Researcher: The target is a putative Fis-like DNA-binding protein from Piscirickettsia.

Target sequence: MSDETEKTLRHHVEDAVAKFLADSEGCHLTNLYEVILKEVEIPLIETALAFTAGNQSETARMLGINRGTLRKKIRQYSIE

Starting antibody Fv, numbered sequentially along each chain: VH: QVQLQQPGAELVKPGASVKLSCKASGYDFTILYIHWVKQRPGHGLEWIGEILPSLGFTNYNEKIQKKATLTADKSSSTAFMQLSSLTSEDSAVYYCARGGSFGKMDVWGAGTTVTVSS VL: DILLTQSPAILSVSPGERVSFSCRASQSITNFLHWYQQRTNGSPRLLIKYAKMLASGIPSRFSGSGSGTDFTLSINSVESEDIANYYCQQGVKYPVTFGSGTKLEIK

Predicted complex (target, then binder):
């Protein structure tokens, strides 16, 4: 917290989650983990796919996940 | 089949407001941005802004006069854009489009033609 | 703002010819450049994503190239259904911006 002059990925996530919680006043939050995880995973996968020109085998290796898992996430997230 | 459904036309008077709808189907509405794009006759495409329905976050084009307010209703899978204080310069086709990262807009609605006339 | 400059404004070619569309960014956007087709009275349609990747359902006669600031959309054998306006677009930096467009005409 004391290094606010140098923003890290952790600080960006903290800021986004705090904003979401503030904007969700009065709502029951039973799926926060899934909501936040999806918002992180989508740009992660799309950026990796852009880097590999759509090569799913290379993308899976870059992300450190197996190709079947990557294909499931691509379908689940409507990527493309 | 992924679709974004927009009404075809809106006729409004100068100074009034209009609320345009964009109903999504065929995918999880909450996880991708809905962008709004203006196109005047004889002009190109102008980005108005975006909303992420899951988090309610909005970003607007800060380089043009703000006339739009973006909202989303998750229960009906519908995004809305309210345009206020309309003038003849607001007569245009307004598209909604869904997109993931880096502004990629892979599905577009048919557009709503807004005509501001006295 | 990132300005996208498209040239020329109008391209006129014969059926079967190769055609190329130019898009130049005012600053580097690496490969985060997308191309759209818009036929008369139609909505924009994504053709090319991330400078070079063909979008789903797009014919292989379309291709994209470039990185940094200079990008090209190509049609290797123009068909009559390709009569449209073509726009480049970036969204790596806010605001999202489009090029001014290039109209393709068939002689």
């Amino acid at each position: 917290m004391s290094d606010e002059t140098e923003k890290t990925l952790r600080h960006h996530v903290e800021d986004a989650v705090a904003k979401f919680l503030a904007d969700s006043e009065g709502c029951h939050l039973t799926n926060l983990y899934e909501v936040i995880l999806k918002e992180v995973e989508i740009p992660l996968i799309e950026t990796a796919l852009a880097f590999t020109a759509g090569n799913q085998s290379e993308t899976a290796r870059m992300l450190g996940i197996n190709r079947g898992t990557l294909r499931k996430k691509i379908r689940q997230y409507s990527i493309e | 089949q992924v679709q974004l459904q927009q009404p075809g036309a809106e006729l409004v008077k100068p100074g009034a407001s209009v609320k345009l709808s964009c109903k999504a189907s065929g995918y999880d509405f909450t996880i991708l941005y809905i962008h709004w794009v203006k196109q005047r006759p004889g002009h190109g495409l102008e980005w108005i802004g975006e909303i992420l329905p899951s988090l309610g976050f909005t970003n607007y084009n800060e380089k043009i006069q703000k006339k739009a307010t973006l909202t989303a209703d998750k229960s009906s899978s519908t995004a809305f854009m309210q345009l206020s204080s309309l003038t003849s310069e607001d007569s245009a086709v307004y598209y909604c489009a869904r997109g993931g990262s880096f502004g990629k807009m892979d599905v577009w609605g048919a557009g709503t033609t807004v005509t501001v006339s006295s | 703002d990132i300005l996208l400059t498209q040239s020329p404004a109008i391209l006129s070619v014969s059926p079967g010819e190769r055609v190329s569309f130019s898009c130049r960014a005012s600053q580097s956007i690496t490969n985060f450049l997308h191309w759209y087709q818009q036929r008369t009275n139609g909505s924009p349609r994504l053709l090319i994503k991330y400078a070079k990747m063909l979008a789903s359902g797009i014919p292989s006669r379309f291709s994209g190239s470039g990185s940094g600031t200079d990008f090209t959309l190509s049609i290797n054998s123009v068909e009559s259904e390709d009569i449209a306006n073509y726009y480049c677009q970036q969204g790596v930096k806010y605001p999202v911006t489009f090029g001014s467009g290039t109209k393709l005409e068939i002689k």

Modeller: All structures and binding effects discussed here are inferred by computation, not observed.

Researcher: What happens with heavy-chain p.Ile31Asn in CDR-H1, together with light-chain p.Lys49Asn in the framework?

Modeller: Predicted affinity rises, and this variant becomes the template. Ile31 rested against target Ile42 and Tyr77. Asn31 keeps the Tyr77 contact and hydrogen-bonds to target Lys38 and the Gln76 backbone, while heavy-chain Thr30 also bonds to Lys38. Light-chain Asn49 gives up the salt bridge to target Glu80. The new bonds may outweigh that loss, though neither change is isolated.

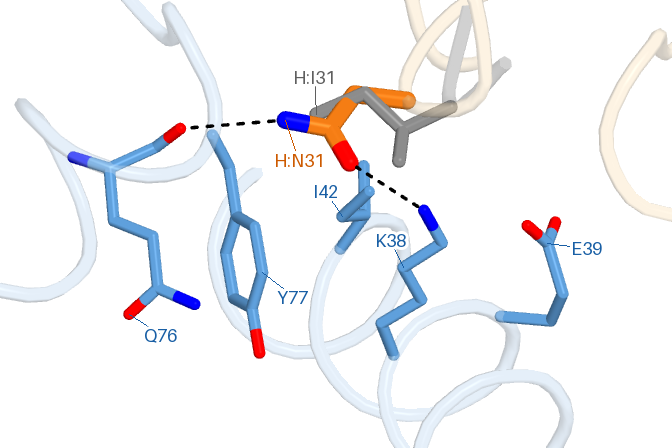
Heavy-chain p.Ile31Asn near target Lys38, Gln76 and Tyr77, with the old side chain gray, the new one orange and target residues blue. In every panel, a dashed line is a polar contact in that particular model; the text goes by what most predictions agree on, which may be fewer bonds.

Researcher: What about light-chain p.Met53Gln in CDR-L2?

Modeller: Computed binding goes down sharply, leaving no reliable docking arrangement. Met53 lies against target Ala53 and Gly54 in a loop. Glutamine is similar in length, but its amide probably suits this small nonpolar surface poorly.

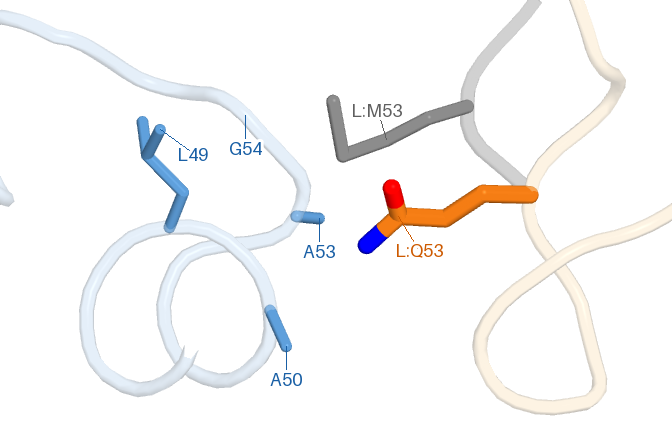
Light-chain p.Met53Gln near target Ala53 and Gly54.

Researcher: And heavy-chain p.Phe57Ile in CDR-H2 with light-chain p.Tyr50Glu in CDR-L2?

Modeller: The pair is predicted to be very damaging, and the complex cannot be modelled with confidence. Phe57 covers target Ala16, Lys19 and Phe20 on a helix, while Tyr50 touches target Ala50 and hydrogen-bonds to Glu46. Both rings go, and glutamate would bring a negative charge near Glu46. Either could be responsible.

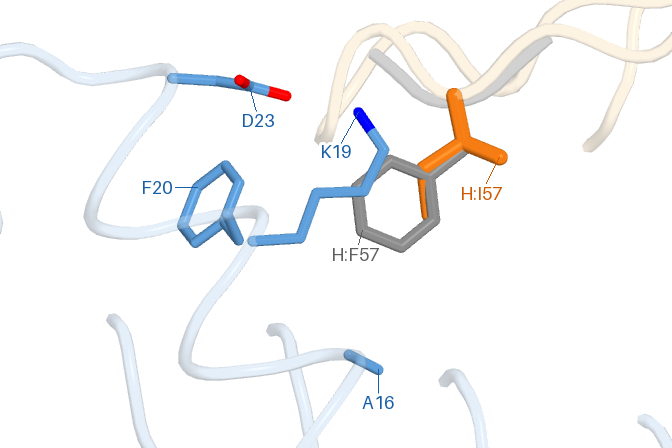
Heavy-chain p.Phe57Ile, overlaid on the template pose, with target Ala16, Lys19 and Phe20.

Researcher: How does heavy-chain p.Gly100Ala in CDR-H3 fare with light-chain p.Asn49Lys, which restores the original lysine?

Modeller: Predicted affinity increases, and both changes enter the template. Gly100 only grazed target Glu46, whereas alanine's methyl group sits against it. Asn49 had no stable partner, but Lys49 contacts target Glu80 and bonds to its backbone, as heavy-chain Lys104 now does too. Heavy-chain Ser101 loses its Glu46 hydrogen bonds and Pro43 contact. The gain could come from either change.

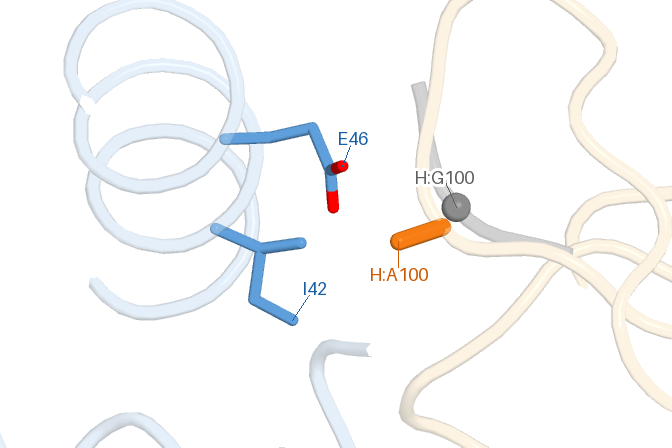
Heavy-chain p.Gly100Ala near target Ile42 and Glu46.

Researcher: What does heavy-chain p.Phe102Gln do in CDR-H3?

Modeller: It is expected to hurt badly, with no dependable pose emerging. Phe102 leans on target Thr47 in a helix. A flexible glutamine presumably cannot replace the flat surface of the ring.

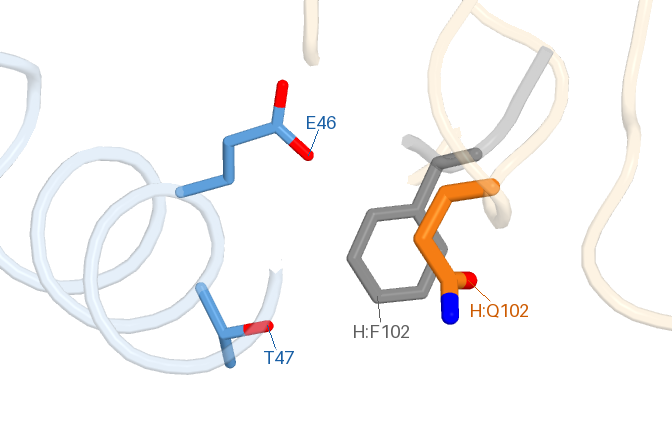
Heavy-chain p.Phe102Gln near target Glu46 and Thr47.

Researcher: Take heavy-chain p.Asp28Glu in CDR-H1 with light-chain p.Tyr50Met.

Modeller: Predicted affinity falls steeply, and the binding position becomes uncertain. In the template, Asp28 only brushes target Lys38, while Tyr50 lies against Glu46 and Ala50 and bonds to Glu46. Glutamate preserves the charge, so the lost tyrosine ring is the likelier cause, though that is an inference.

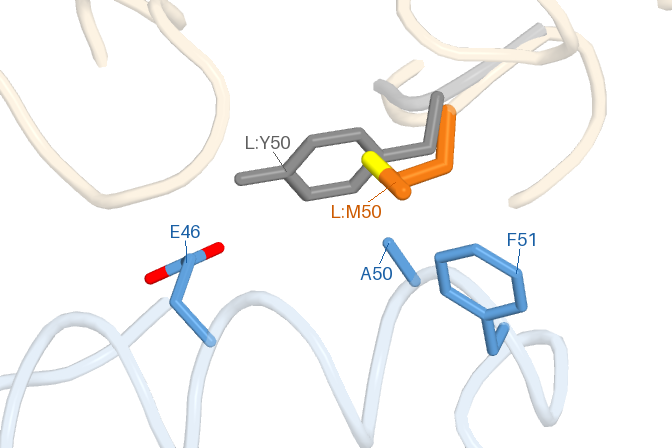
Light-chain p.Tyr50Met, overlaid on the template pose, with target Glu46 and Ala50.

Researcher: What of heavy-chain p.Leu55Val and p.Phe57His, both in CDR-H2?

Modeller: Computed binding goes down, so the template stands. Leu55 spans target Phe20 and Glu39, but the shorter valine reaches only Phe20. His57 leaves the Ala16, Lys19 and Phe20 patch and just skims Asp23. Heavy-chain Thr30 and Ser54 lose their hydrogen bonds to target Lys38 and Glu39, and new CDR-H3 contacts with target Pro43 apparently do not compensate.

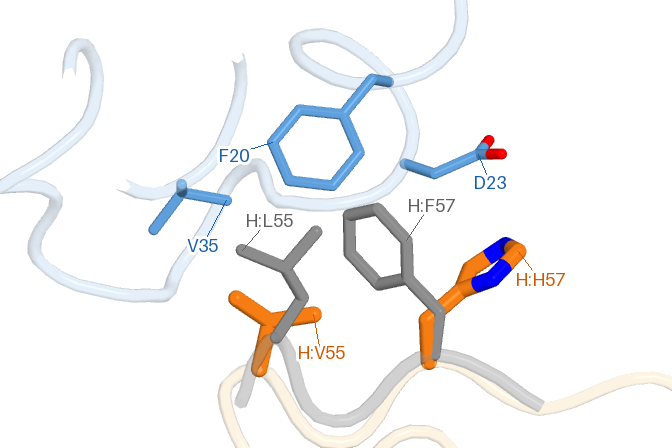
Heavy-chain p.Leu55Val and p.Phe57His, with the template overlaid on the new pose, near target Phe20, Asp23 and Val35.

Researcher: And heavy-chain p.Tyr27Asn in CDR-H1?

Modeller: This is predicted to be highly damaging, and no credible complex results. Tyr27 makes only glancing contact with target Ser78, which does not explain so large an effect. Its ring may support the shape of CDR-H1.

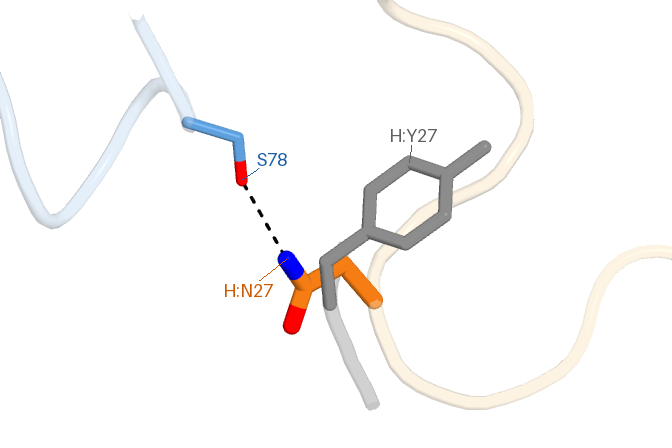
Heavy-chain p.Tyr27Asn near target Ser78.

Researcher: How about heavy-chain p.Leu55Phe with p.Phe57Tyr?

Modeller: Predicted affinity decreases. Phe55 keeps leucine's contacts with target Phe20 and Glu39 and adds Val35 and Ile36, but Tyr57 has no lasting hold on the phenylalanine's patch. Heavy-chain Leu52 and Ser54 also lose target Glu39, and Asn31 trades target Tyr77 for closer contact with Lys38. The extra bulk may displace the loop.

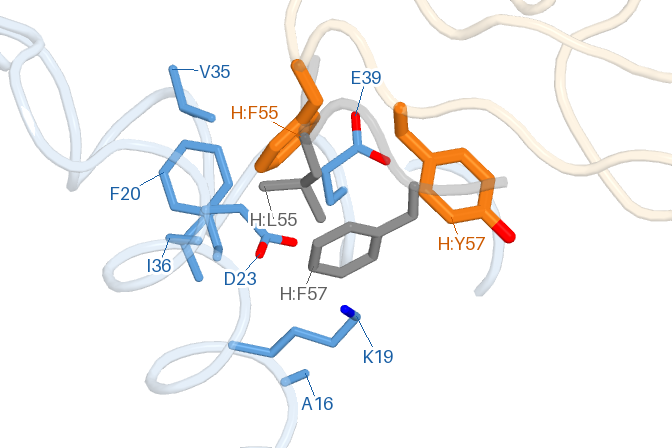
Heavy-chain p.Leu55Phe and p.Phe57Tyr near target Phe20, Val35, Ile36 and Glu39.

Researcher: What follows from heavy-chain p.Leu52Arg and p.Phe57Asp in CDR-H2?

Modeller: Together they are expected to hurt. Arg52 retains leucine's contact with target Glu39 and adds a salt bridge, but Asp57 abandons target Ala16, Lys19 and Phe20. A small charged group is a poor match for that largely nonpolar patch, which may mask any benefit from arginine.

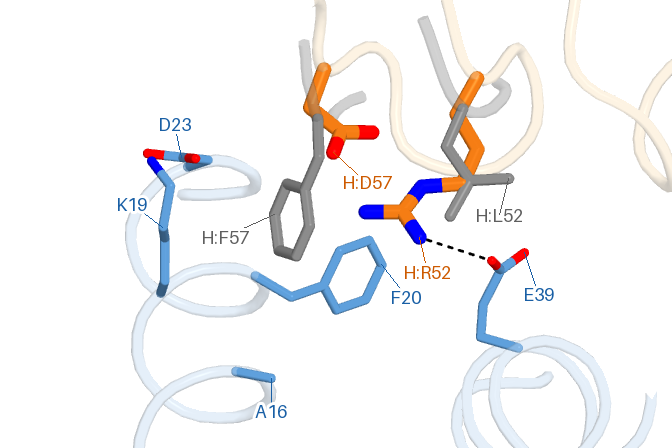
Heavy-chain p.Leu52Arg and p.Phe57Asp near target Ala16, Lys19, Phe20 and Glu39.

Researcher: What about heavy-chain p.Leu32Ile in CDR-H1?

Modeller: Computed binding drops a long way, with no trustworthy pose. Leu32 only lightly meets target Tyr77 and Ser78, so contacts say little. Isoleucine branches closer to the backbone and might distort the loop.

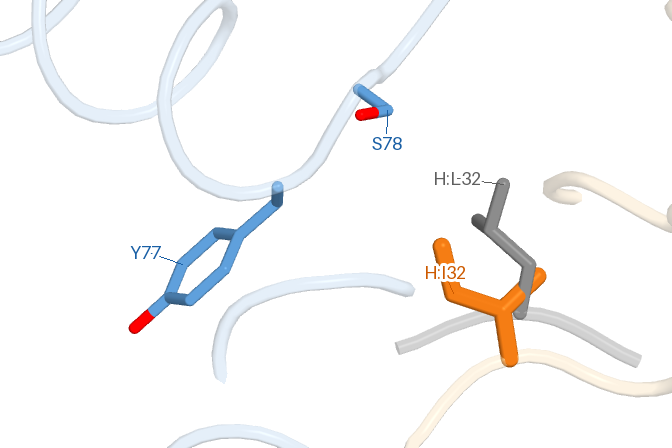
Heavy-chain p.Leu32Ile, overlaid on the template pose, with target Tyr77 and Ser78.

Researcher: And heavy-chain p.Leu52Gln with light-chain p.Tyr50Gln?

Modeller: Predicted affinity falls heavily, and the antibody finds no convincing placement. Leu52 sits against target Glu39, and Tyr50 against Glu46 and Ala50. Glutamine can hydrogen-bond, but offers less nonpolar surface at both sites. Their separate effects are unknown.

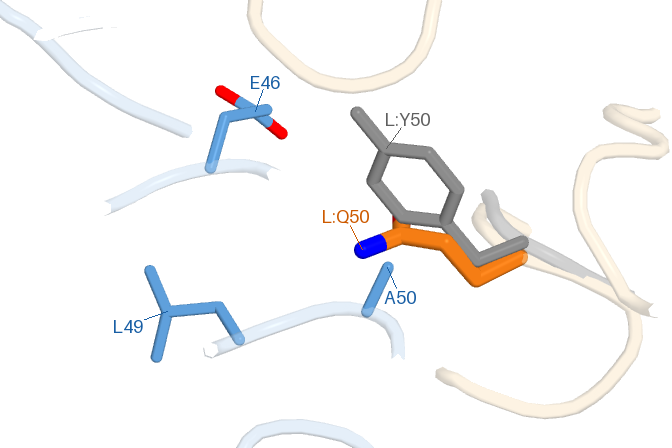
Light-chain p.Tyr50Gln, overlaid on the template pose, with target Glu46 and Ala50.

Researcher: How does heavy-chain p.Leu52Tyr do alongside light-chain p.Ser56Tyr in CDR-L2?

Modeller: The combination is predicted to be severely damaging, with the docking unresolved. Ser56 has no regular target partner, while Leu52 adjoins target Glu39. A tyrosine could crowd that spot, although the light-chain change cannot be ruled out.

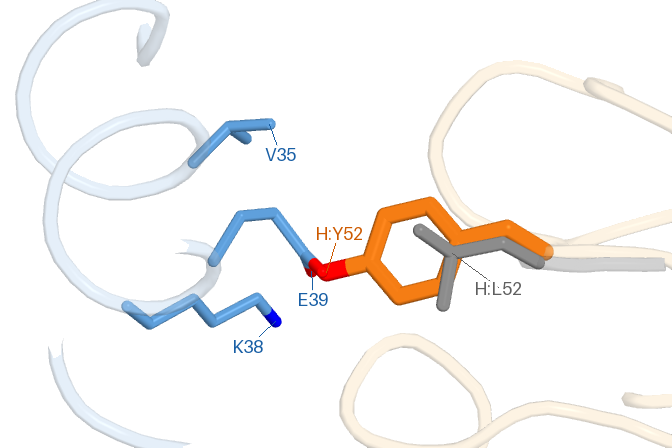
Heavy-chain p.Leu52Tyr, overlaid on the template pose, with target Val35, Lys38 and Glu39.

Researcher: What does light-chain p.Tyr50Phe do alone?

Modeller: It is predicted to be tolerated, with about the same affinity, and the template keeps tyrosine. Phenylalanine loses the hydrogen bond to target Glu46 but still lies against Glu46 and Ala50, while heavy-chain Ser101 regains its bonds to Glu46. Given the glutamate, methionine and glutamine variants, the ring seems to matter more than the hydroxyl.

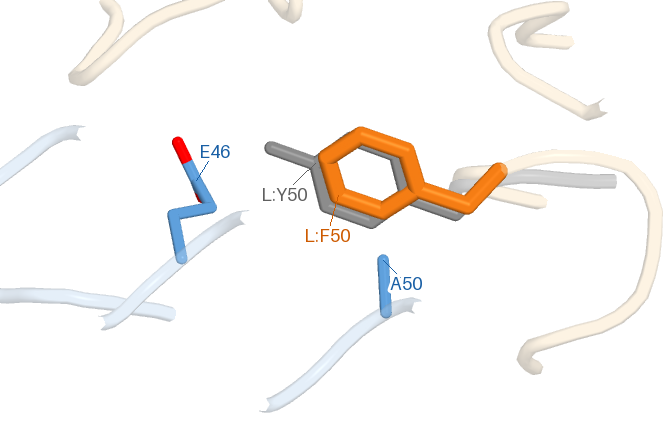
Light-chain p.Tyr50Phe near target Glu46 and Ala50.

Researcher: And heavy-chain p.Leu32Phe?

Modeller: Computed binding goes up, making this the template. Where leucine was marginal, the ring settles against target Ser78 in a loop. Heavy-chain Thr30 adds a backbone bond to target Lys38, and Ser101 bonds to Glu46. Heavy-chain Asn31 loses its Gln76 bond, Lys104 its Glu46 salt bridge, and light-chain Lys49 some contact with Glu80. Phenylalanine probably supplies more reach without isoleucine's branching near the backbone.

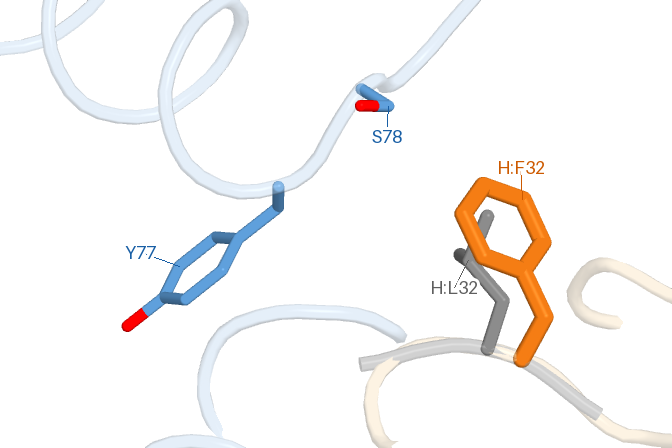
Heavy-chain p.Leu32Phe near target Tyr77 and Ser78.

Researcher: What happens with heavy-chain p.Leu55Thr and, in CDR-H3, p.Asp106Tyr?

Modeller: Predicted affinity decreases greatly, and no pose is well supported. Tyrosine would remove the like-charge pairing of Asp106 with target Glu80, but threonine is shorter and more polar than the leucine touching target Phe20 and Glu39. Weaker packing there or a disturbed CDR-H3 could explain it.

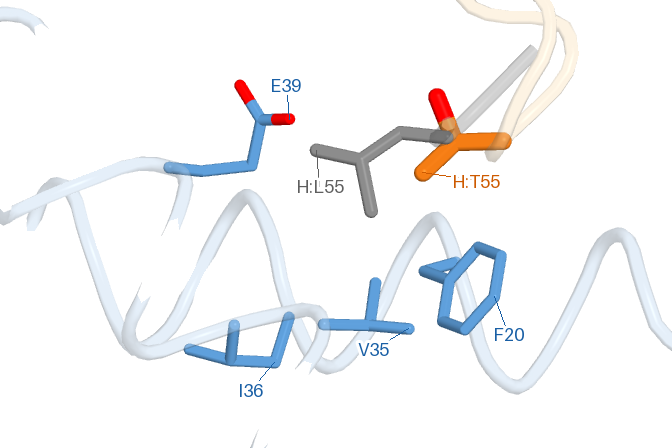
Heavy-chain p.Leu55Thr, overlaid on the template pose, with target Phe20 and Glu39.

Researcher: What about heavy-chain p.Phe102His?

Modeller: This is predicted to be advantageous and joins the template. Histidine keeps phenylalanine's contact with target Thr47 and adds a hydrogen bond to it. Since glutamine fares so poorly here, polarity seems useful when it comes on a ring.

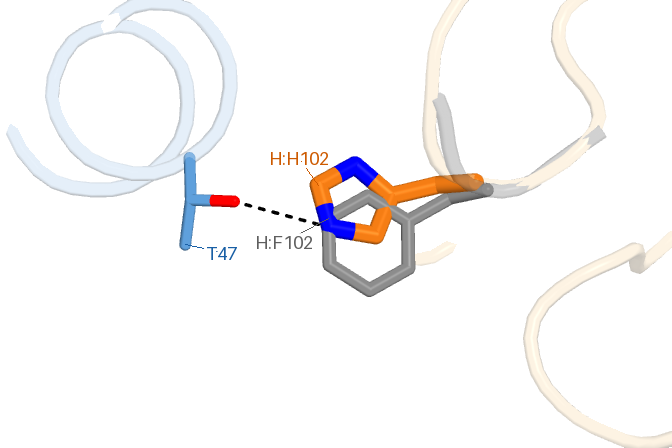
Heavy-chain p.Phe102His near target Thr47.

Researcher: And heavy-chain p.Thr30Tyr in CDR-H1 with p.Phe57Tyr?

Modeller: They are expected to hurt considerably. Tyr30 forfeits both of threonine's hydrogen bonds to target Lys38 and hardly reaches Glu39. Tyr57 bonds to the target Ala16 backbone and keeps Lys19, but loses Phe20. Heavy-chain Leu52 also leaves target Glu39. A salt bridge from heavy-chain Asp28 to Lys38 and a Leu55 contact with Ala16 seem insufficient to offset these losses.

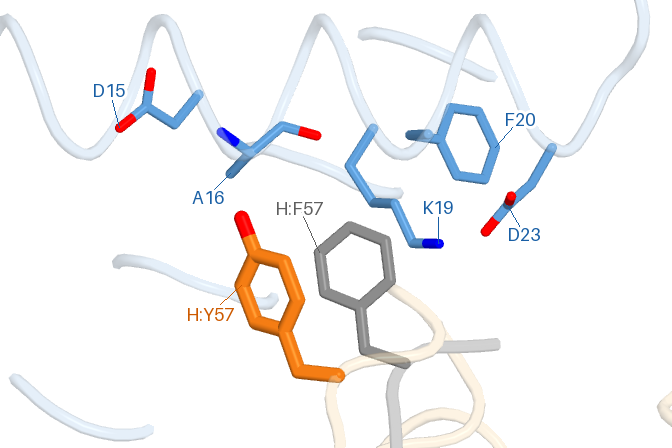
Heavy-chain p.Phe57Tyr near target Ala16, Lys19 and Phe20.

Researcher: Which design comes out best overall?

Modeller: The template carrying heavy-chain p.Ile31Asn, p.Leu32Phe, p.Gly100Ala and p.Phe102His, with the original light chain. Its predicted affinity is far above that of the start, and its interface is modelled with confidence.

Final sequence: VH: QVQLQQPGAELVKPGASVKLSCKASGYDFTNFYIHWVKQRPGHGLEWIGEILPSLGFTNYNEKIQKKATLTADKSSSTAFMQLSSLTSEDSAVYYCARGASHGKMDVWGAGTTVTVSS VL: DILLTQSPAILSVSPGERVSFSCRASQSITNFLHWYQQRTNGSPRLLIKYAKMLASGIPSRFSGSGSGTDFTLSINSVESEDIANYYCQQGVKYPVTFGSGTKLEIK

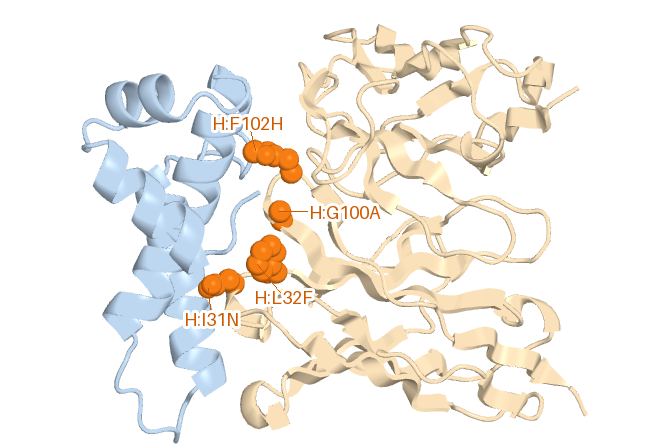
The final complex, with the target pale blue, the antibody pale orange and side chains that differ from the start as orange spheres.

Researcher: So what does this target want from a binder?

Modeller: The predictions favor nonpolar packing supported by well-placed hydrogen bonds. On the heavy chain, that means small polar Thr30 and Asn31 at target Lys38, and Phe32 against target Ser78. Leu52, Ser54 and Leu55 surround target Glu39, while Phe57 covers target Ala16, Lys19 and Phe20. Ser101 bonds to target Glu46, and position 102 wants a ring at target Thr47, preferably histidine.

On the light chain, they favor tyrosine or phenylalanine at position 50 against target Ala50, and Met53 against target Ala53. Light-chain Lys49 and heavy-chain Lys104 bond to the target Glu80 backbone.

The clearest changes to avoid are heavy-chain p.Tyr27Asn, p.Leu32Ile and p.Phe102Gln, and light-chain p.Met53Gln. The predictions also discourage replacing heavy-chain Thr30, Leu52, Leu55 or Phe57, or removing the ring at light-chain position 50, though that evidence comes only from paired changes.